The target is a GYD domain-containing protein from Alphaproteobacteria.

Target sequence: MSTYWITFRIHDSGNSQERRDDLYAAINDISTMWWVEPTSFIVFESSESADTIAAKAKAAIRPSVDIVLLGMTEFKTARLIGAAVDHDIDQLIPFLKRV

Starting nanobody, numbered sequentially along the chain: QVQLQESGGGLVQAGGSLRLSCAASEHNDSIKVLGWFRQAPGKEREFVAAISLKRDSTYYADSVKGRFTISRDNAKRTQYLQMSSLKPEDTAVYYCAAGRISFFVGEARYYKYWGQGTQVTVSS

Here is the predicted structure of the unmutated complex.
């Protein structure tokens, strides 16, 4: 079980809303806990590998025009600024400091 | 393909209780969230409660926290909304809903399947 983050930009053309929804559904399907308060950004917990998650994200979007970046929380450094109210972020990133 | 049917609505006095039920016509593995919304005359549809199917996590609008409880019985393909301490402002048509994205449980646009609604009227 690992904590990942994903950010994305879905190009505003064609069926962009459907592609955005499909990406959300794909990540949601393999997530056990998540934090989605920022736009186009998901922190989530999954037992799937980064390669499997990337393949699922790729299948949901149009790679010729859309962008997805996937990473992990490895360096134990995080700061949260502002009015976040969903406390699942504190379980997902236990080393988080609110400033 | 999934059809939702609410039942259990009616007239109740303020302070009373009522249990709404919502049955699904078939199982659908893509459904990840079950929810309840309500709409009073002349107002926009508003979120009431949701349950995420993966962890059975529950979510409530502030106006109903502590008074309403959402639950489900997967074997019966049925979700429930137990309403207690009802107030006249709870008067509305209540809709059950289901969707494949549980990231945004309070946003109606992420629910693909909707029931036809059941009237709840709370008298003074």
């Amino acid at each position: 079980m690992s904590t990942y983050w994903i950010t994305f930009r879905i190009h505003d053309s064609g069926n962009s809303q459907e592609r955005r929804d499909d990406l959300y559904a794909a990540i949601n399907d393999i997530s056990t806990m998540w934090w989605v308060e920022p736009t186009s950004f998901i922190v989530f917990e999954s037992s799937e590998s980064a390669d499997t998650i990337a393949a699922k994200a790729k299948a949901a979007i149009r790679p010729s025009v859309d962008i997805v970046l996937l990473g992990m929380t490895e360096f134990k450094t995080a700061r949260l600024i502002g009015a976040a109210v969903d406390h699942d972020i504190d379980q997902l990133i236990p080393f988080l400091k609110r400033v | 393909q999934v059809q939702l049917q609410e039942s259990g609505g009616g007239l109740v006095q303020a302070g009373g209780s009522l249990r709404l039920s919502c049955a699904a016509s078939e199982h659908n593995d893509s459904i990840k969230v079950l929810g309840w919304f309500r709409q009073a005359p002349g107002k926009e549809r508003e979120f009431v409660a949701a349950i995420s199917l993966k962890r059975d996590s529950t979510y409530y609008a502030d106006s109903v926290k502590g008074r309403f409880t959402i639950s489900r019985d997967n074997a019966k393909r049925t979700q429930y909304l137990q309403m207690s301490s009802l107030k006249p402002e709870d008067t509305a048509v209540y809709y059950c809903a289901a969707g494949r994205i549980s990231f945004f449980v309070g946003e109606a646009r992420y629910y693909k399947y909707w029931g036809q609604g059941t009237q709840v009227t709370v008298s003074s």

All structures and binding outcomes here come from a prediction model, and none is measured in an assay.

## Design 1: K54L, R100N

Under K54L and R100N, predicted affinity drops sharply from the starting baseline. In that baseline, K54 in CDR2 hydrogen-bonds to the backbone of target D29, while R100 in CDR3 forms a salt bridge with target D22 and rests on A25. Leucine cannot donate that hydrogen bond, and asparagine is short and uncharged. The variant has no reliable pose, and either loss could be responsible.

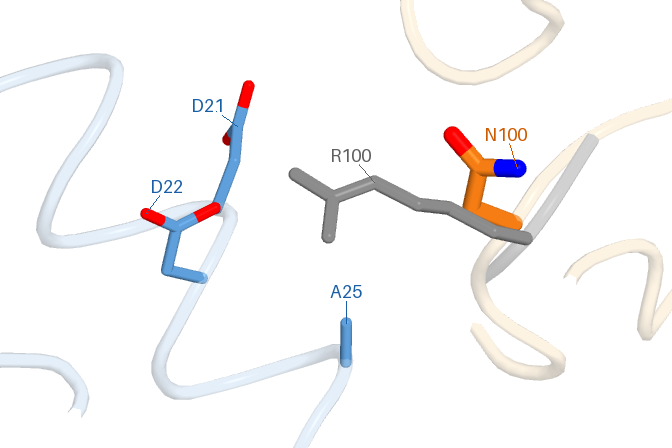
R100N overlaid on the baseline pose near target D21, D22 and A25, with the old side chain gray, the new one orange and target residues blue. In every panel, a dashed line is a polar contact in that particular model; the text goes by what most predictions agree on, which may be fewer bonds.

## Design 2: F103R, Y110H

Against the target, the F103R/Y110H variant is predicted to perform far worse than the baseline. Both positions are in CDR3. F103 nestles among target Y24, I27, N28, W34, V36 and I42, whereas Y110 only grazes D21 and Y24. The model cannot place the variant with confidence. Putting a charge into that mostly hydrophobic patch is the likelier cause.

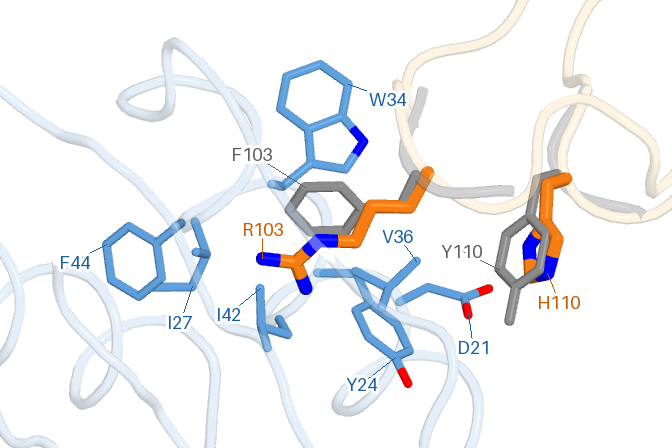
F103R and Y110H overlaid on the baseline pose, with target D21, Y24, I27, W34, V36, I42 and F44.

## Design 3: K54R, Y110L

By the model's reckoning, the K54R/Y110L variant binds about as well as the baseline. R54 keeps the hydrogen bond to the target D29 backbone, adds one to the S31 backbone, and lies against I30 and S31. Binder R55 picks up target W34 and D88, while L110 just brushes D21. The extra contacts bring no net gain, and neither mutation is kept.

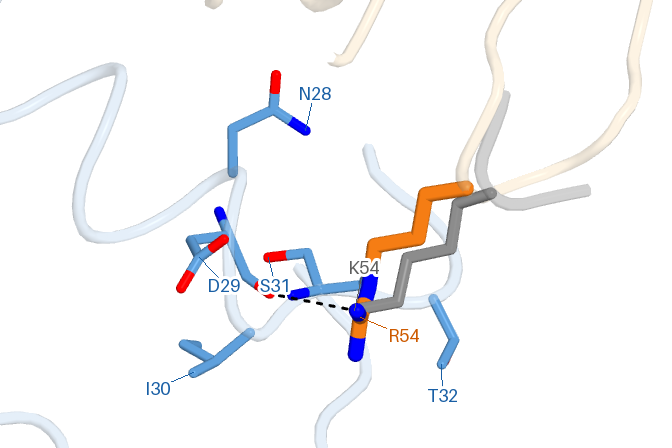
K54R beside target N28, D29, I30, S31 and T32.

## Design 4: S57R, V105P

With S57R and V105P, the binder likely ranks above the baseline. S57 in CDR2 has no lasting contact, but the long, positive arginine forms salt bridges with target D86 and D88. Binder K54 also gains a hydrogen bond to the target N28 backbone. Position 105 stays off the target, though proline may stiffen CDR3. Charge pairing is a plausible but unisolated explanation. Both mutations enter the baseline.

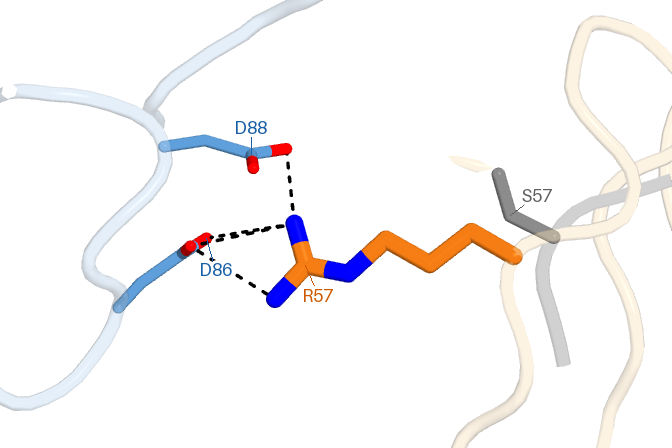
S57R with target D86 and D88.

## Design 5: S30T, K32N, F104W

Against the target, S30T, K32N and F104W make for a better predicted binder. In CDR1, N32 trades lysine's salt bridge with target D29 for a hydrogen bond and settles against N28, while T30 newly skims D29. In CDR3, W104 covers target Y24 and V36 as phenylalanine does, with a larger ring system.

Binder R55 gains packing on target W34, although K54 and R55 lose hydrogen bonds to the target backbone. No single mutation can take the credit, and all three carry forward.

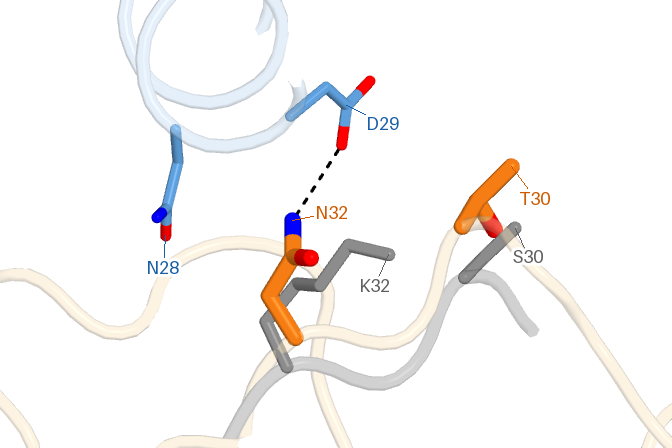
K32N and S30T next to target N28 and D29.

## Design 6: T30S, W104L

Under T30S and W104L, computed affinity falls steeply. L104 still meets target Y24 but no longer reaches V36, and S30 loses its light touch on D29. Binder N32 also lets go of target N28 and D29, and new polar contacts from K54, R57 and Y110 do not compensate. Phenylalanine and tryptophan both span Y24 and V36, suggesting that position 104 benefits from an aromatic ring.

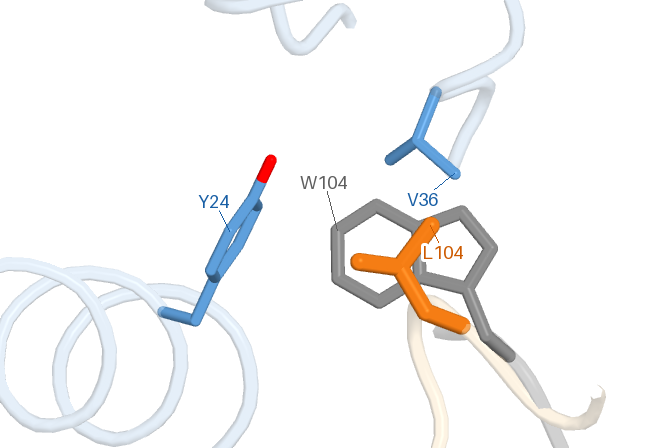
W104L with target Y24 and V36.

## Design 7: R100W, F103L

Against the target, the R100W/F103L variant fares much worse than the baseline in prediction. In this baseline R100 lies on target A25, and tryptophan puts a rigid, neutral bulk beside that acidic helix. Leucine keeps position 103 hydrophobic but probably fills the patch between target Y24 and W34 less well. No dependable pose emerges to separate these effects.

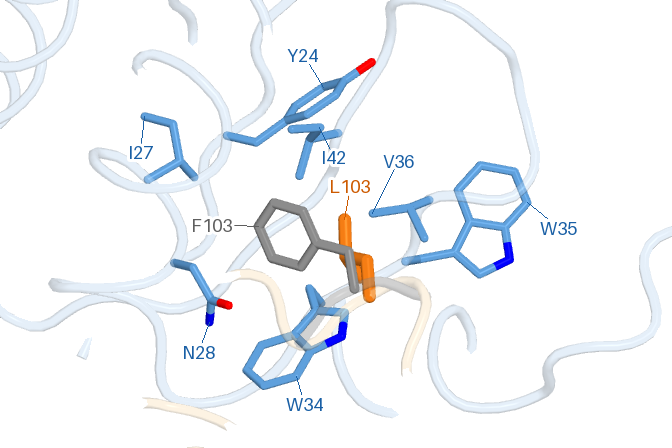
F103L overlaid on the baseline pose among target Y24, I27, N28, W34, W35, V36 and I42.

## Design 8: S52D, R57S, R109D

By the model's reckoning, the S52D/R57S/R109D variant is a far weaker binder than the baseline. Before mutation, S52 in CDR2 touches target W34, R57 pairs with D88, and R109 in CDR3 grazes Q17 and D21. The variant's placement is uncertain. Removing two positive charges and adding two negative ones probably sets up repulsion with this aspartate-rich surface.

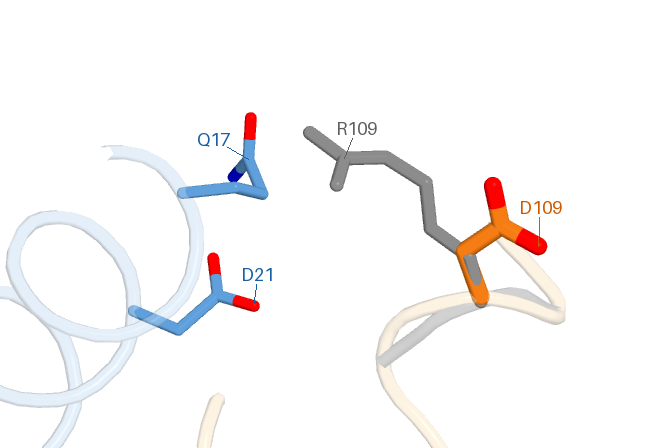
R109D overlaid on the baseline pose near target Q17 and D21.

## Design 9: R57L, F103G

With R57L and F103G, the binder likely ranks far below the baseline. Leucine cannot form the salt bridge to target D88, and glycine leaves no side chain for the hydrophobic patch. The model settles on no pose. The starting design docks without arginine at 57, so the missing ring is the stronger suspect.

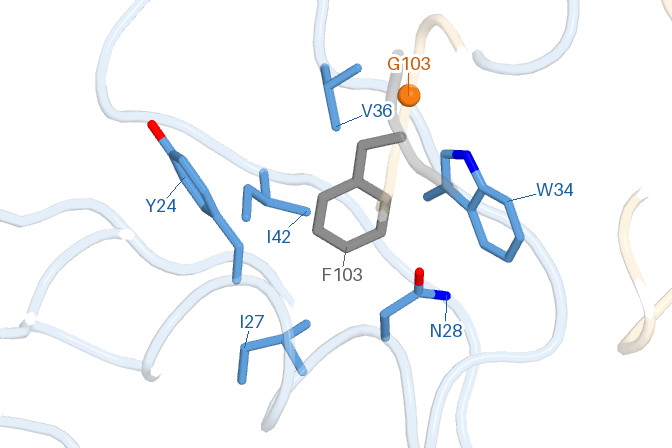
F103G overlaid on the baseline pose among target Y24, I27, N28, W34, V36 and I42.

## Design 10: R55W, F103L, R109N

Against the target, R55W, F103L and R109N make for a much worse predicted binder. R55 lies along target M33 and W34 and pairs with D88; tryptophan could offer packing but no charge. Asparagine at 109 removes another positive charge, near target D21. As in design 7, a variant carrying L103 has no trustworthy pose, which casts suspicion on that shared mutation.

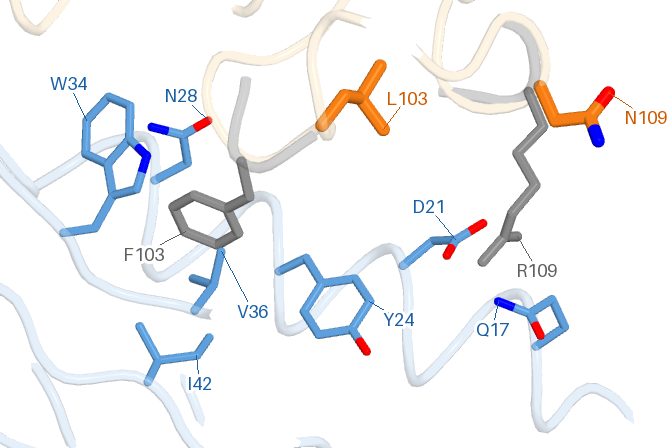
F103L and R109N overlaid on the baseline pose, with target Q17, D21, Y24, N28, W34, V36 and I42.

## Design 11: R100K, Y110S

Under R100K and Y110S, predicted affinity moves downward. K100 retains the charge but only brushes target A25 and N28, where arginine packs against A25. S110 gives up tyrosine's contact with target Y24, and binder N32 loses its hydrogen bond to D29. Charge alone may not suffice at 100, though the smaller residue at 110 could also explain the loss.

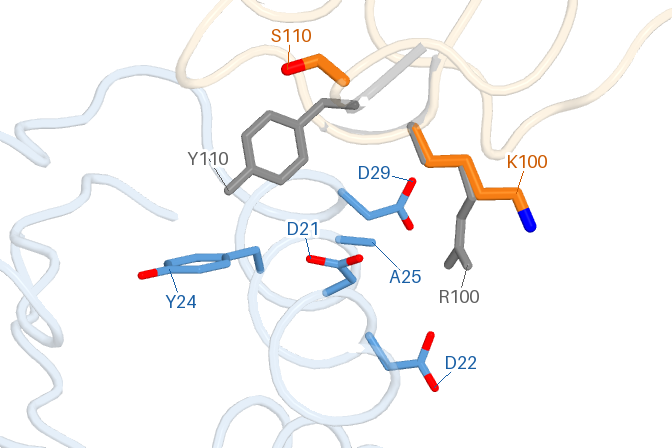
R100K and Y110S with target D21, D22, Y24, A25 and D29.

## Design 12: K54I, R57S, F103W

Against the target, the K54I/R57S/F103W variant is computed to do far worse than the baseline. The CDR2 mutations remove positive side chains that meet target D29 and D88. Tryptophan keeps position 103 aromatic but may be too large for the space phenylalanine occupies. With no credible pose, crowding remains a guess.

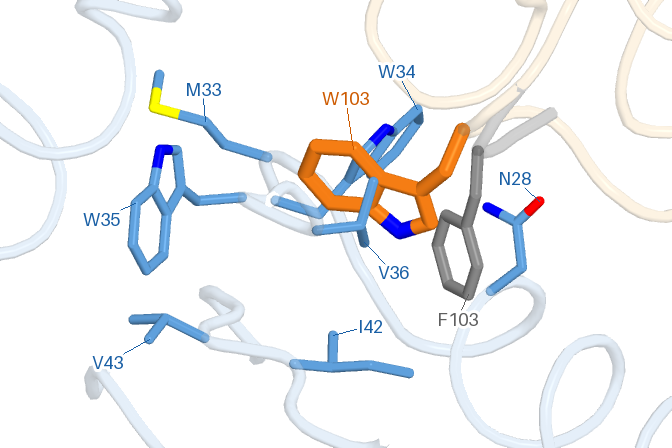
F103W overlaid on the baseline pose among target N28, M33, W34, W35, V36, I42 and V43.

## Design 13: R100G, R109K

By the model's reckoning, the R100G/R109K variant binds much more weakly than the baseline. Glycine removes the side chain resting on target A25 and may loosen CDR3. Lysine preserves the charge near target Q17 and D21, so it seems the milder change. The complex cannot be modelled confidently.

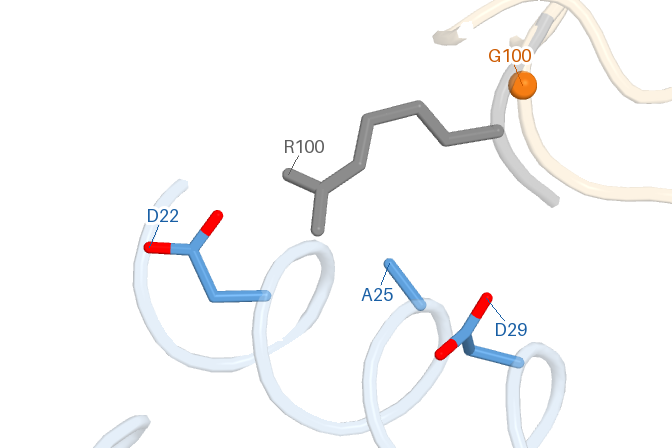
R100G near target D22, A25 and D29.

## Design 14: S52Q, A108E

With S52Q and A108E, the binder likely ranks above the baseline. Q52 sits against target W34, as serine does, and its longer side chain may cover the ring better. Position 108 in CDR3 makes no persistent target contact before or after. The contacts do not explain the gain. Both mutations join the baseline.

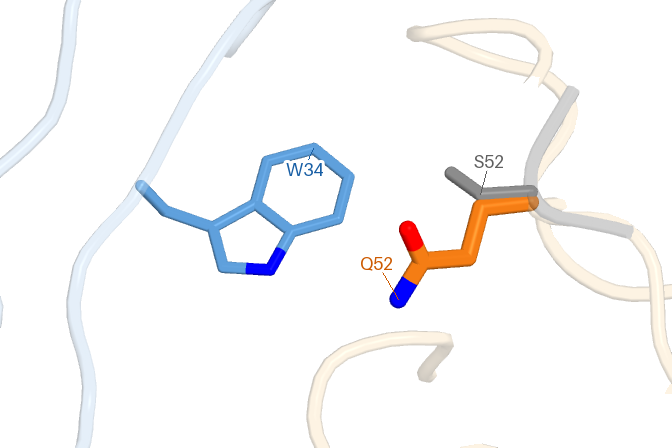
S52Q beside target W34.

## Design 15: R100L, S102N, F103M

Against the target, R100L, S102N and F103M make for a far poorer predicted binder. In the current baseline, R100 pairs with target D22, and S102 hydrogen-bonds to N28 through both backbone and side chain. Leucine removes the charge, asparagine changes the hydrogen-bond geometry, and methionine replaces the flat ring at 103 with a flexible chain. Any of these could account for the lack of a reliable pose.

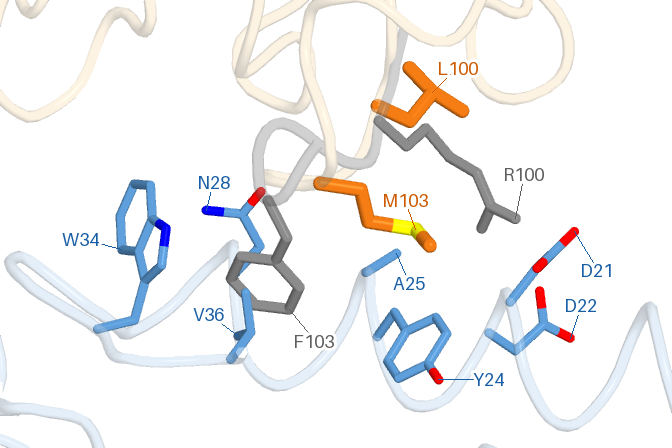
F103M and R100L overlaid on the baseline pose, with target D21, D22, Y24, A25, N28, W34 and V36.

## Design 16: I101F, Y110F

Under I101F and Y110F, modelled affinity drops sharply. F101 in CDR3 keeps isoleucine's contacts with target D21, Y24 and A25 and adds N28, while F110 remains peripheral. Binder R109 loses its salt bridge to target D21. The larger ring may shift the loop along the helix, but the contacts only partly explain so large a decline.

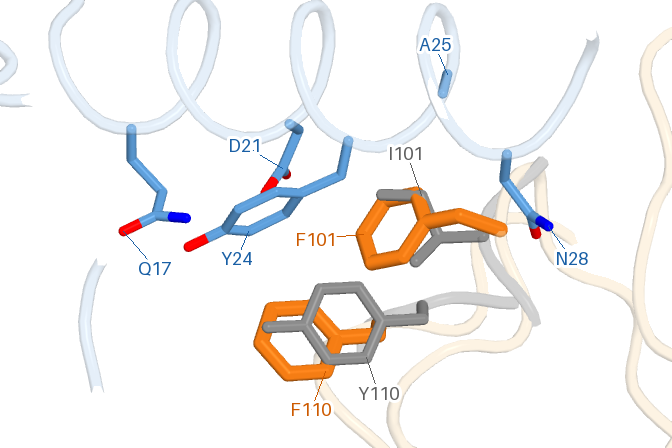
I101F and Y110F with target Q17, D21, Y24, A25 and N28.

## Design 17: N32T, R100H

Against the target, the N32T/R100H variant is expected to perform worse than the baseline. Binder T32 hydrogen-bonds to target N28 instead of D29. The shorter, mostly neutral H100 loses the D22 salt bridge and only skims A25 and N28. A new salt bridge from binder K54 to target D29 apparently does not make up the difference.

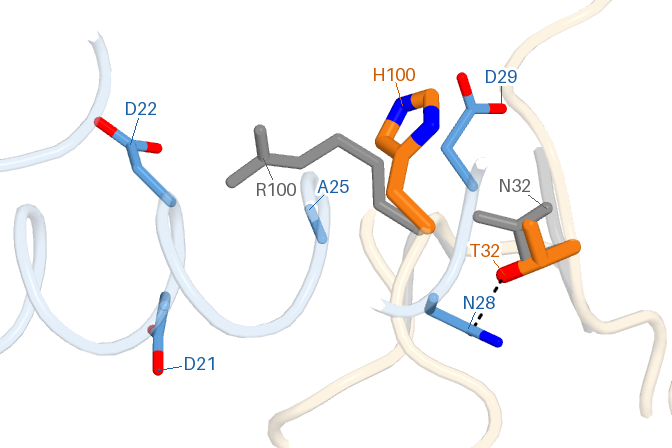
N32T and R100H with target D21, D22, A25, N28 and D29.

## Design 18: I101T, S102D

By the model's reckoning, the I101T/S102D variant is a far weaker binder than the baseline. Threonine offers less hydrophobic surface to target Y24 and A25. Aspartate replaces the hydroxyl that bonds to target N28 with a negative charge beside an already acidic helix. No convincing pose results, and both mutations may contribute.

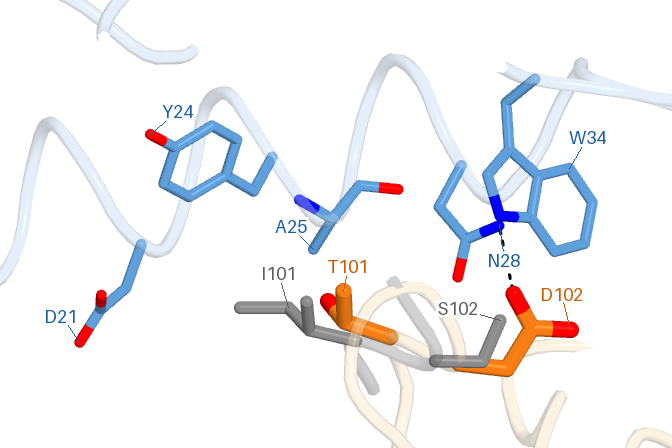
I101T and S102D overlaid on the baseline pose, with target D21, Y24, A25, N28 and W34.

## What the predictions favor

Design 14 is the best overall, with a confidently modelled interface and far better predicted binding than the start. It carries S30T, K32N, S52Q, S57R, F104W, V105P and A108E.

Final sequence: QVQLQESGGGLVQAGGSLRLSCAASEHNDTINVLGWFRQAPGKEREFVAAIQLKRDRTYYADSVKGRFTISRDNAKRTQYLQMSSLKPEDTAVYYCAAGRISFWPGEERYYKYWGQGTQVTVSS

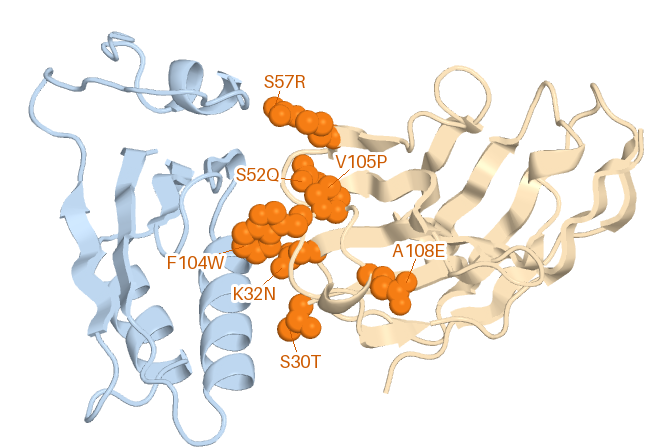
The final complex, with the target pale blue, the binder pale orange and side chains that differ from the start as orange spheres.

The predictions favor a CDR3 core fitted to the target's helix and neighboring strands. Binder F103 occupies the patch formed by target Y24, I27, N28, W34, V36 and I42, and an aromatic at 104 spans Y24 and V36. Binder I101 supplies compact hydrophobic packing on the helix, and the small, polar S102 hydrogen-bonds to target N28.

Around this core, the model prefers long, positive side chains facing the target's aspartates: R100 to D22, R109 to D21, R55 and R57 to D88, and K54 to the D29 backbone. Neutral polar residues complete the rim, with binder N32 at target N28 and D29, and Q52 on W34.

The predictions argue against replacing F103 or R100, even with similar residues, shrinking 104 to leucine, resizing 101, or placing acidic residues at contact positions. Every design combines mutations, so these preferences are inferences, best supported at 100 and 103, where many different replacements all accompany weaker predicted binding.